User: The surface this nanobody covers is a helix, a neighboring strand and nearby loops on glycerol dehydratase from Thermoanaerobacteraceae.

Target: MSKDEIKKPVVLIYCDTIEGTNIYLKKICEGLEEEGVPFQIQQVEKVEDSVEVLAQNASRNSNLGIGIGVLKNGDCALLQRRLPPNLPIQTLRGEKYDPNLYRNIGINAARLAKNLPLVFA

Starting nanobody: QVQLQESGGGLVQAGDSLRLSCTTSGSTFGILAVGWFRQAPGEEREFGASISWTGSTNYADSVKGRFTISRDNAKNTVYLQMNSLKAEDTAVYYCAASDNGYFRDPEYVDYWGQGTQVTVSS

Structure prediction before any mutation:
Amino acid sequence: MSKDEIKKPVVLIYCDTIEGTNIYLKKICEGLEEEGVPFQIQQVEKVEDSVEVLAQNASRNSNLGIGIGVLKNGDCALLQRRLPPNLPIQTLRGEKYDPNLYRNIGINAARLAKNLPLVFA
Amino acid sequence: QVQLQESGGGLVQAGDSLRLSCTTSGSTFGILAVGWFRQAPGEEREFGASISWTGSTNYADSVKGRFTISRDNAKNTVYLQMNSLKAEDTAVYYCAASDNGYFRDPEYVDYWGQGTQVTVSS
């Protein structure tokens, strides 16, 4: 099994730095936990592209086909494996921190995994 | 490597309370949830309770309202307060930890403690 394969079906969250994204990750994880969907967080060593590309890479490596990208500036994106990075399900810009919006990203990631309708804040 | 150390098990009477502790040590980076499973003789391990790194708690229906899970981050310790114990709570209680944030299914558990016996006599 390659290093990048996930054995268990999880929503996969990629971030550029765990410490720098902690406040965003905490809220996203609360949303996933509320909906009862397993997830994993992975720090990616080098992020040279948009948060959407980061999320796309996470979705490709997720056995559920669902990825979230989070950057230390607060930019966040939710993608499904089948969609291109110019068509994210949901994005956030880090200009204004609203914890409910980050929580909503986690809720919708879980709802995609369960094939349930999305909800927007 | 992560190590989980349980304590607090024992023999009590029905209606009594007992508090279990689970201390984590080692390379705990990436642990997203800690909790308790239990196993009665001849049965499979069943989920009891969990607390995630965000503070969210989950309980099996059979213990809801009687058991409370809590965490002391300064001591790297998770507690399970078990009140109003019943004979059917008799089991080996295993501390469990996961890199997966949410784990009601034992297949998602990454680390197990050795277990502590709780026996409730009527």
């Amino acid at each position: 099994m390659s290093k990048d394969e996930i054995k268990k079906p999880v929503v996969l969250i990629y971030c550029d730095t765990i410490e720098g994204t902690n406040i965003y990750l905490k809220k996203i994880c609360e949303g996933l936990e509320e909906e009862g969907v397993p997830f994993q967080i992975q720090q990616v060593e080098k992020v040279e592209d948009s948060v959407e590309v980061l999320a796309q890479n996470a979705s490709r490596n997720s056995n559920l086909g669902i990825g979230i990208g989070v950057l230390k500036n607060g930019d966040c994106a939710l993608l499904q494996r089948r969609l291109p990075p110019n068509l994210p399900i949901q994005t956030l810009r880090g200009e204004k921190y609203d914890p409910n919006l980050y929580r909503n990203i986690g809720i919708n990631a879980a709802r995609l995994a369960k094939n349930l309708p999305l909800v927007f804040a | 490597q992560v190590q989980l150390q349980e304590s607090g098990g024992g023999l009590v009477q029905a209606g009594d309370s007992l508090r279990l502790s689970c201390t984590t040590s080692g390379s705990t980076f990436g642990i997203l949830a800690v909790g308790w499973f239990r196993q009665a003789p001849g049965e499979e391990r069943e989920f009891g309770a969990s607390i995630s790194w965000t503070g969210s708690t989950n309980y099996a229906d059979s213990v809801k309202g009687r058991f409370t899970i809590s965490r002391d981050n300064a001591k790297n310790t998770v507690y399970l307060q078990m009140n109003s114990l019943k004979a059917e709570d008799t089991a080996v209680y295993y501390c469990a930890a996961s890199d997966n944030g949410y784990f009601r299914d034992p297949e998602y558990v990454d680390y197990w403690g050795q277990g502590t016996q709780v026996t409730v006599s009527s």

How does the binder sit there?

Reply: Its CDR2 lies against the helix, around target K26 and E33, while CDR3 reaches the strand at Q40 and the loops around K8 and P38. Numbering is sequential along each chain, without an antibody scheme. Every structure and outcome here is computed, and none is measured in a lab. Each round changes the parent, the best binder so far.

User: Binder D110, in CDR3, forms a salt bridge with target K8. Is D110->Q likely to harm binding?

Reply: Yes, it is likely harmful, and the parent stays. The variant has no reliable pose. Glutamine lacks the negative charge that probably helps hold the lysine.

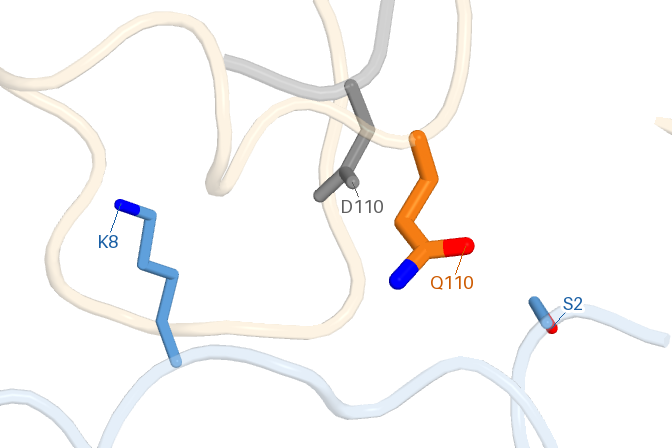
D110->Q near target S2 and K8, with the old side chain gray, the new one orange and target residues blue. Throughout, dashed lines are the polar contacts of just the one model drawn; some don't hold up in repeat predictions, and the text doesn't count them.

User: Binder N100, in CDR3, rests against target Q40. Assume N100->K is introduced. Is binding predicted to drop?

Reply: No, it's predicted to rise, and this becomes the parent. K100 packs against target V10 and Q40 and makes a backbone-to-backbone hydrogen bond with F39. Lysine's long hydrocarbon stem may suit this patch, enough to offset losing binder D110's salt bridge.

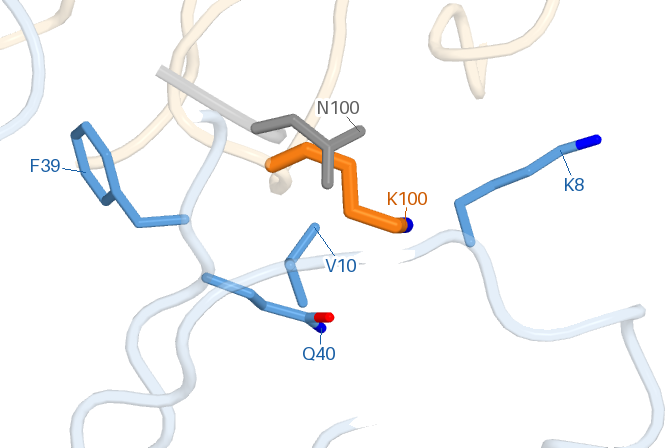
N100->K beside target K8, V10, F39 and Q40.

User: Next door, binder D99 only grazes target F39, Q40 and I41. Is predicted binding diminished in the D99->Y variant?

Reply: Yes, greatly, so the parent stands. No dependable pose emerges. A large ring may not fit beside the strand.

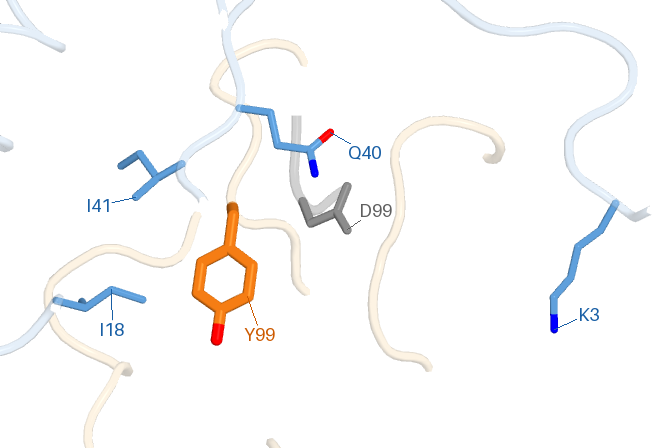
D99->Y with target K3, I18, Q40 and I41.

User: In CDR2, binder T54 packs against target K26, E30 and E33 and hydrogen-bonds to E33. In CDR3, Y102 lies on target G36 and P38. Are T54->K and Y102->F together likely to be harmful?

Reply: Yes, likely very harmful, and neither is kept. The pose is uncertain. Both changes remove a hydroxyl, but this round cannot apportion the blame.

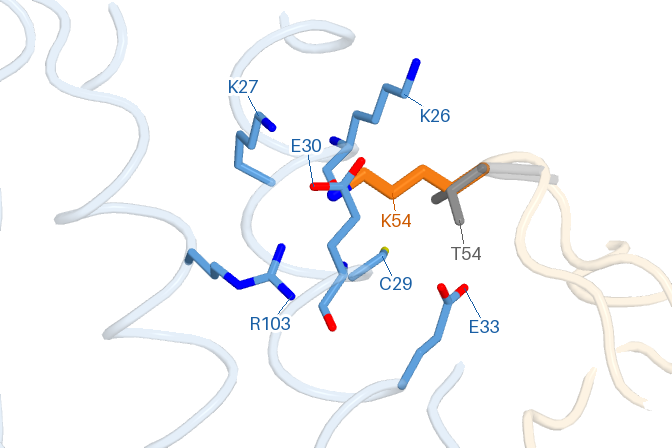
T54->K, with the variant laid onto the parent's pose, near target K26, E30 and E33.

User: Suppose binder D99, with its faint hold on the target strand, gets D99->G. Is binding predicted to drop?

Reply: Yes, it's predicted to drop, and D99 stays. Glycine just brushes target F39 and Q40. The contacts explain little, though glycine may loosen CDR3.

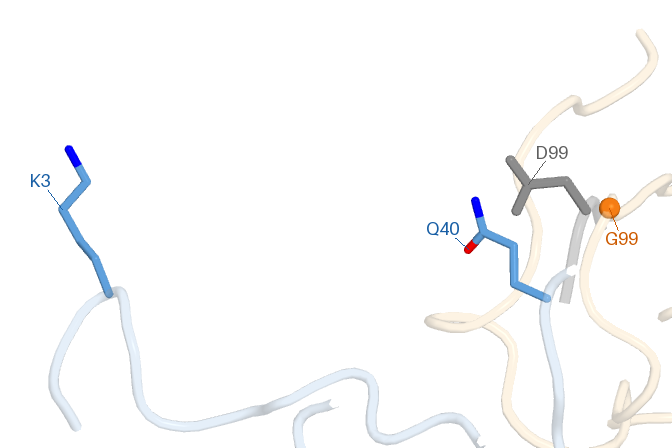
D99->G near target K3 and Q40.

User: Binder F29, in CDR1, has no lasting contact with the target. Is predicted binding diminished with F29->S?

Reply: No, it is enhanced, and S29 is carried forward. Serine makes no stable contact either, but binder L32 now packs against target F39 and I41, while K100 loses its F39 bond and Q40 packing. The effect seems indirect, perhaps from CDR1 settling differently without the ring.

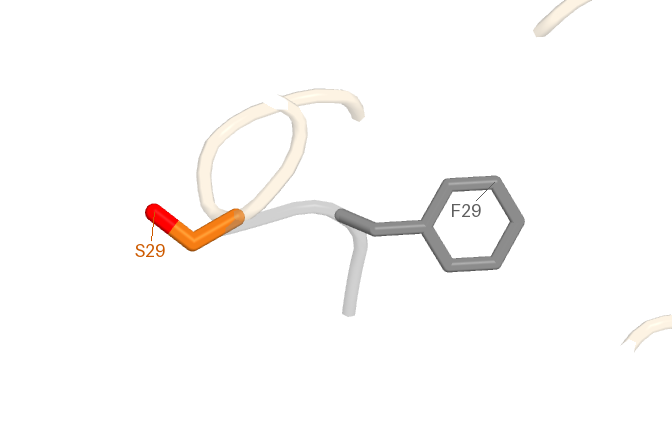
F29->S, with no target residue close enough to be drawn.

User: Binder Y102 now covers target G36, V37 and P38. Is Y102->R likely to be harmful?

Reply: Yes, likely very harmful, so tyrosine remains. Arginine keeps only P38. Binder L32 also leaves target I41, and binder S52 and S56 lose their hydrogen bonds to E33. A flexible, charged side chain is probably a poor cover for this nonpolar loop.

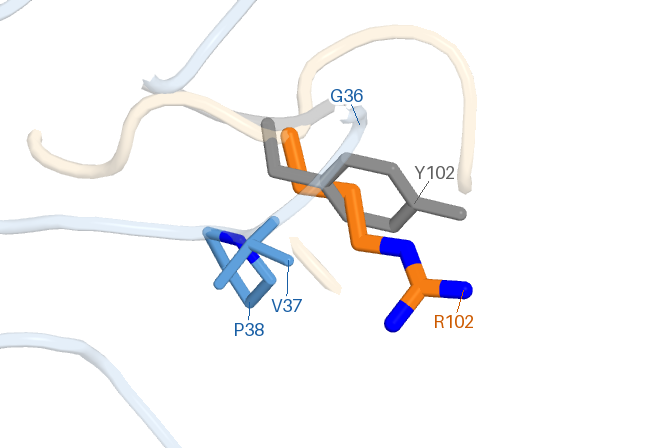
Y102->R against target G36, V37 and P38.

User: Binder G101, in CDR3, hydrogen-bonds backbone to backbone with target F39, and Y102 covers the loop just before F39. With G101->V and Y102->N, is binding predicted to drop?

Reply: Yes, it's predicted to drop sharply, and both are discarded. There is no trustworthy pose. Valine could crowd the backbone pairing, and asparagine offers less nonpolar surface; either might be responsible.

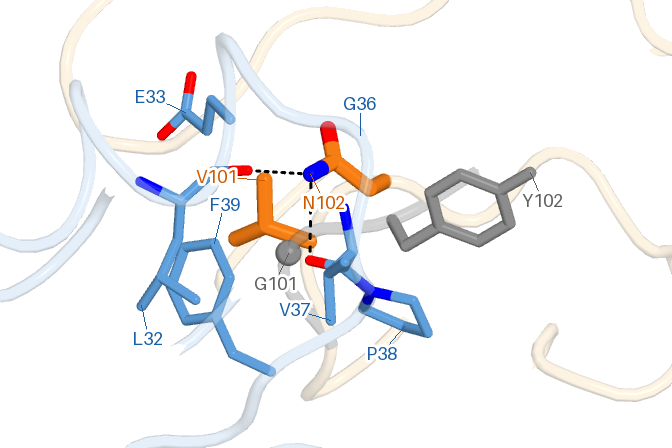
G101->V and Y102->N near target E33 and G36 through F39.

User: Binder Y108, in CDR3, packs against target K8, P9 and P38 and hydrogen-bonds to the P9 backbone. Is predicted binding diminished with Y108->N?

Reply: Yes, severely, and the parent holds. The variant finds no convincing pose. Aromatic rings stack well on prolines, and a small amide probably cannot replace that surface.

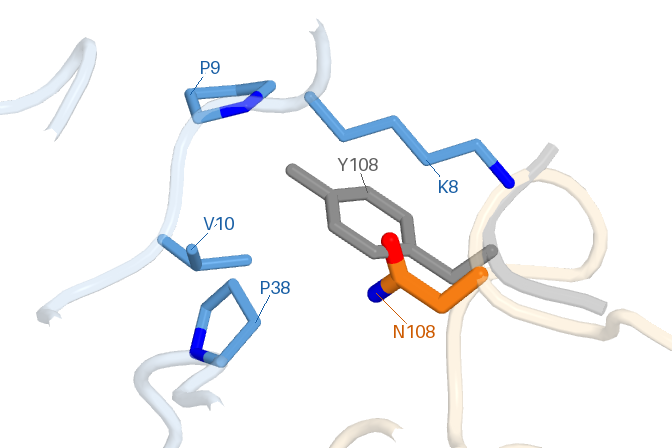
Y108->N beside target K8, P9, V10 and P38.

User: Binder S52, in CDR2, hydrogen-bonds to target E33, and G101 pairs with the backbone of target F39. Are S52->K and G101->H likely to be harmful?

Reply: Yes, likely very harmful, and neither carries forward. The pose is unresolved. Both put bulk where a small residue sits close to the target, so crowding is plausible at either site.

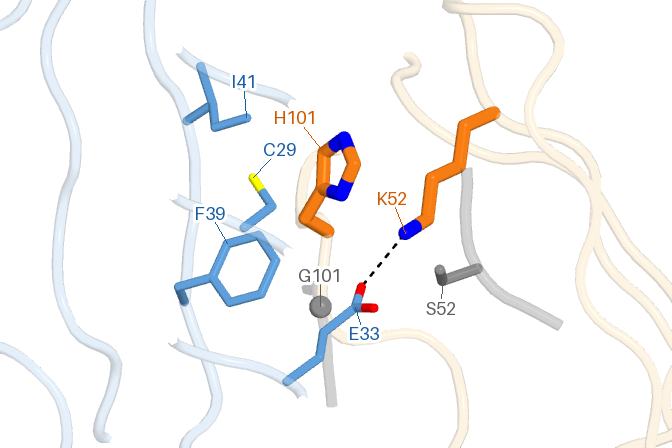
S52->K and G101->H near target C29, E33, F39 and I41.

User: Binder S56, in CDR2, also hydrogen-bonds to target E33, while K100 now only skims target V10, F39 and Q40. Assume S56->G and K100->V are introduced. Is binding predicted to drop?

Reply: No, it's predicted to rise substantially, making this the parent. G56 hardly reaches E33, but V100 packs against target K8, V10, P38 and Q40. Binder L32 gains target Q40, Y102 gains F39, and D99 forms a salt bridge with K8. Compact, nonpolar valine may seat CDR3 better, though neither change is tested alone.

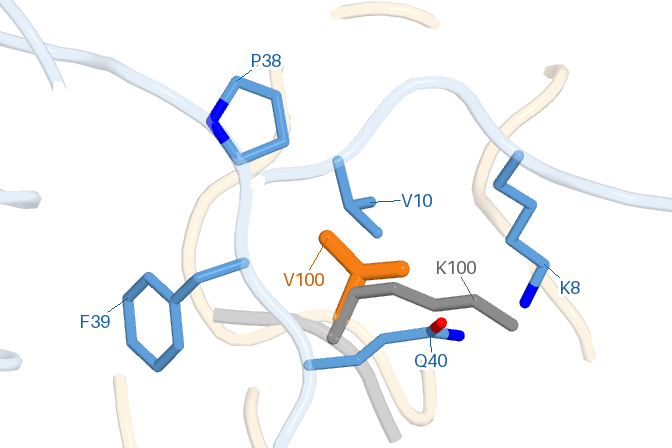
K100->V among target K8, V10, P38, F39 and Q40.

User: Binder G101 retains its backbone bond with target F39. Is predicted binding diminished by G101->T alone?

Reply: Yes, greatly, so glycine stays. Threonine keeps that bond and adds packing and another hydrogen bond to F39. However, binder L32 loses F39, and binder W53, in CDR2, loses target K26 and C29. A side chain here may nudge the other loops off the target, which would fit the valine and histidine variants too.

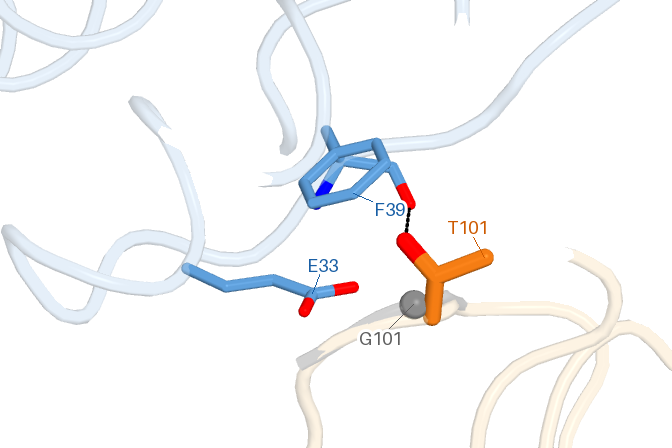
G101->T beside target E33 and F39.

User: Binder T54 still sits against target K26, E30 and E33, hydrogen-bonded to E33. Is T54->K by itself likely to be harmful?

Reply: Yes, likely very harmful, and it is dropped. Lysine touches only K26, while binder W53 loses K26 and L32 loses target F39. The nearby glutamates might seem to invite a positive charge, but the site apparently needs threonine's short reach.

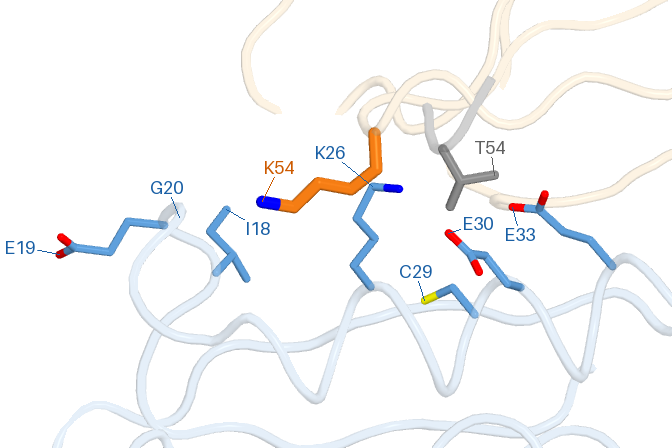
T54->K near target K26, C29, E30 and E33.

User: Binder D99 now has a salt bridge with target K8 and a hydrogen bond to Q40. Assume D99->H is introduced. Is binding predicted to drop?

Reply: No, it's predicted to stay about level, and the parent is retained. Histidine merely grazes target F39 and Q40, and binder V100 loses K8. The contacts don't explain this tolerance, but D99's bonds look dispensable in this parent.

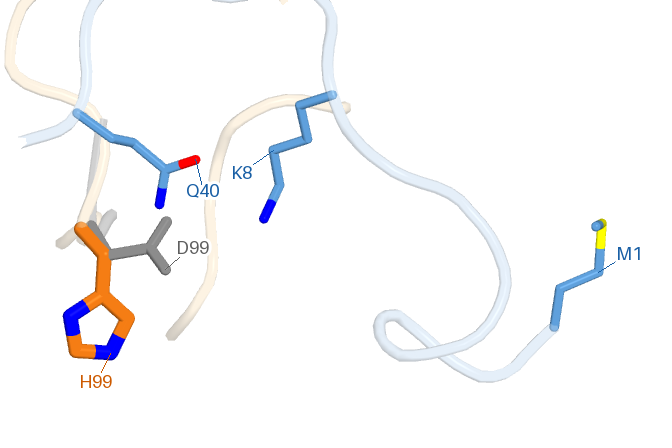
D99->H near target M1, K8 and Q40.

User: Back at binder T54, packed against the target helix and bonded to E33, is predicted binding diminished with T54->Q?

Reply: Yes, strongly, so T54 stays. Glutamine still hydrogen-bonds to E33 but gives up the helix packing. Binder Y102 gains target E33, while L32 loses F39. As with lysine, length is the likely problem, and the hydrogen bond alone seems insufficient.

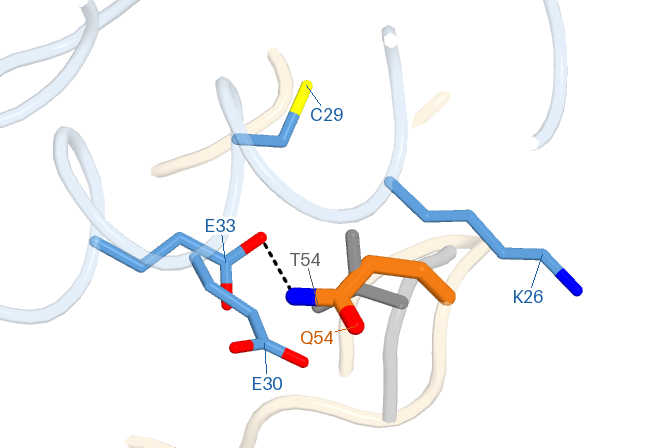
T54->Q beside target K26, C29, E30 and E33.

User: Binder Y102 spans target G36 through F39, and D110 again has its salt bridge with K8. Are Y102->V and D110->Y likely to be harmful?

Reply: Yes, likely harmful, and neither is adopted. V102 touches target E33, G36, V37 and F39 but misses P38. Y110 packs against target K3, and both it and binder V109 form backbone hydrogen bonds with K3. The salt bridge goes, as do V100's packing and Y108's backbone bond with K8. Losing hold of K8 or P38 could explain the result, but the changes can't be separated.

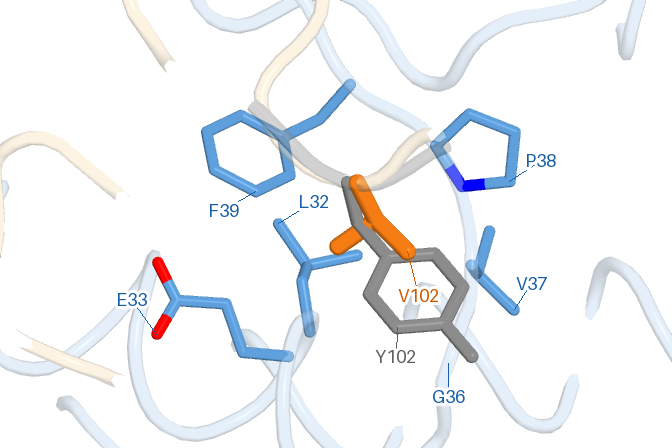
Y102->V against target E33 and G36 through F39.

User: Binder Y108 packs against target K8, P9, V10 and P38, with hydrogen bonds from its backbone to K8 and from its hydroxyl to the P9 backbone. With Y108->F, is binding predicted to drop?

Reply: No, it's predicted to stay roughly level, and the parent remains. Phenylalanine loses the P9 bond and V10 contact but keeps the rest. Set beside the asparagine result, this suggests the ring matters more than the hydroxyl.

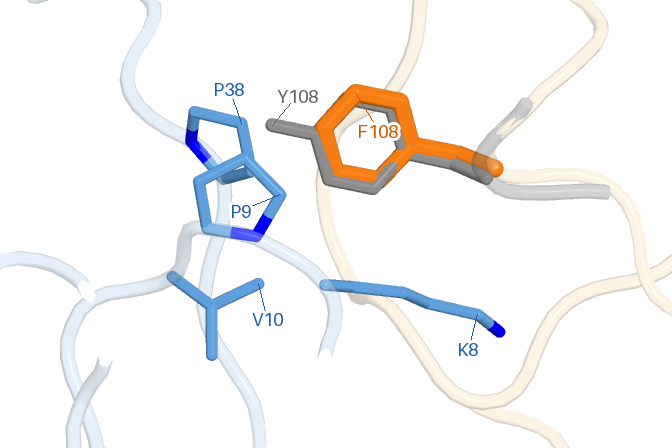
Y108->F beside target K8, P9, V10 and P38.

User: Which design comes out best, and what does this target want?

Reply: The best carries F29->S, S56->G and V100, reached through N100->K and then K100->V. It has a confidently modelled interface and is predicted to bind far better than the start.

Final nanobody: QVQLQESGGGLVQAGDSLRLSCTTSGSTSGILAVGWFRQAPGEEREFGASISWTGGTNYADSVKGRFTISRDNAKNTVYLQMNSLKAEDTAVYYCAASDVGYFRDPEYVDYWGQGTQVTVSS

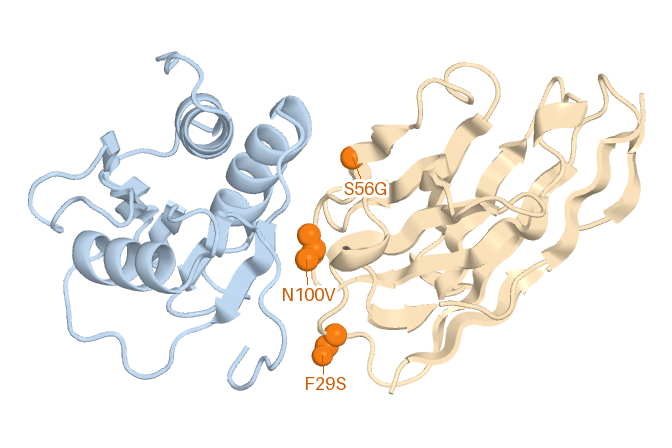
The whole final complex, with the target pale blue, the binder pale orange and side chains that differ from the start as orange spheres.

Against the target helix, the predictions favor short hydroxyl side chains at binder 52 and especially 54, bonding to target E33. Binder W53 packs on target L25, K26, C29 and I41, and binder L32 covers F39 through I41, though neither is varied. Serine at binder 29 seems to help indirectly.

In CDR3, they favor glycine at 101 for backbone pairing with target F39, tyrosine at 102 over the G36 to P38 loop, and an aromatic ring at 108 against target P9 and P38. Valine at 100 fits between target V10 and P38, although it shares its credit with G56. Aspartates at binder 99 and 110 pair with target K8, with histidine tolerated at 99.

The predictions argue against long side chains at binder 54, anything beyond glycine at 101, tyrosine or glycine at 99, arginine at 102, and removing the ring at 108 or the charge at 110.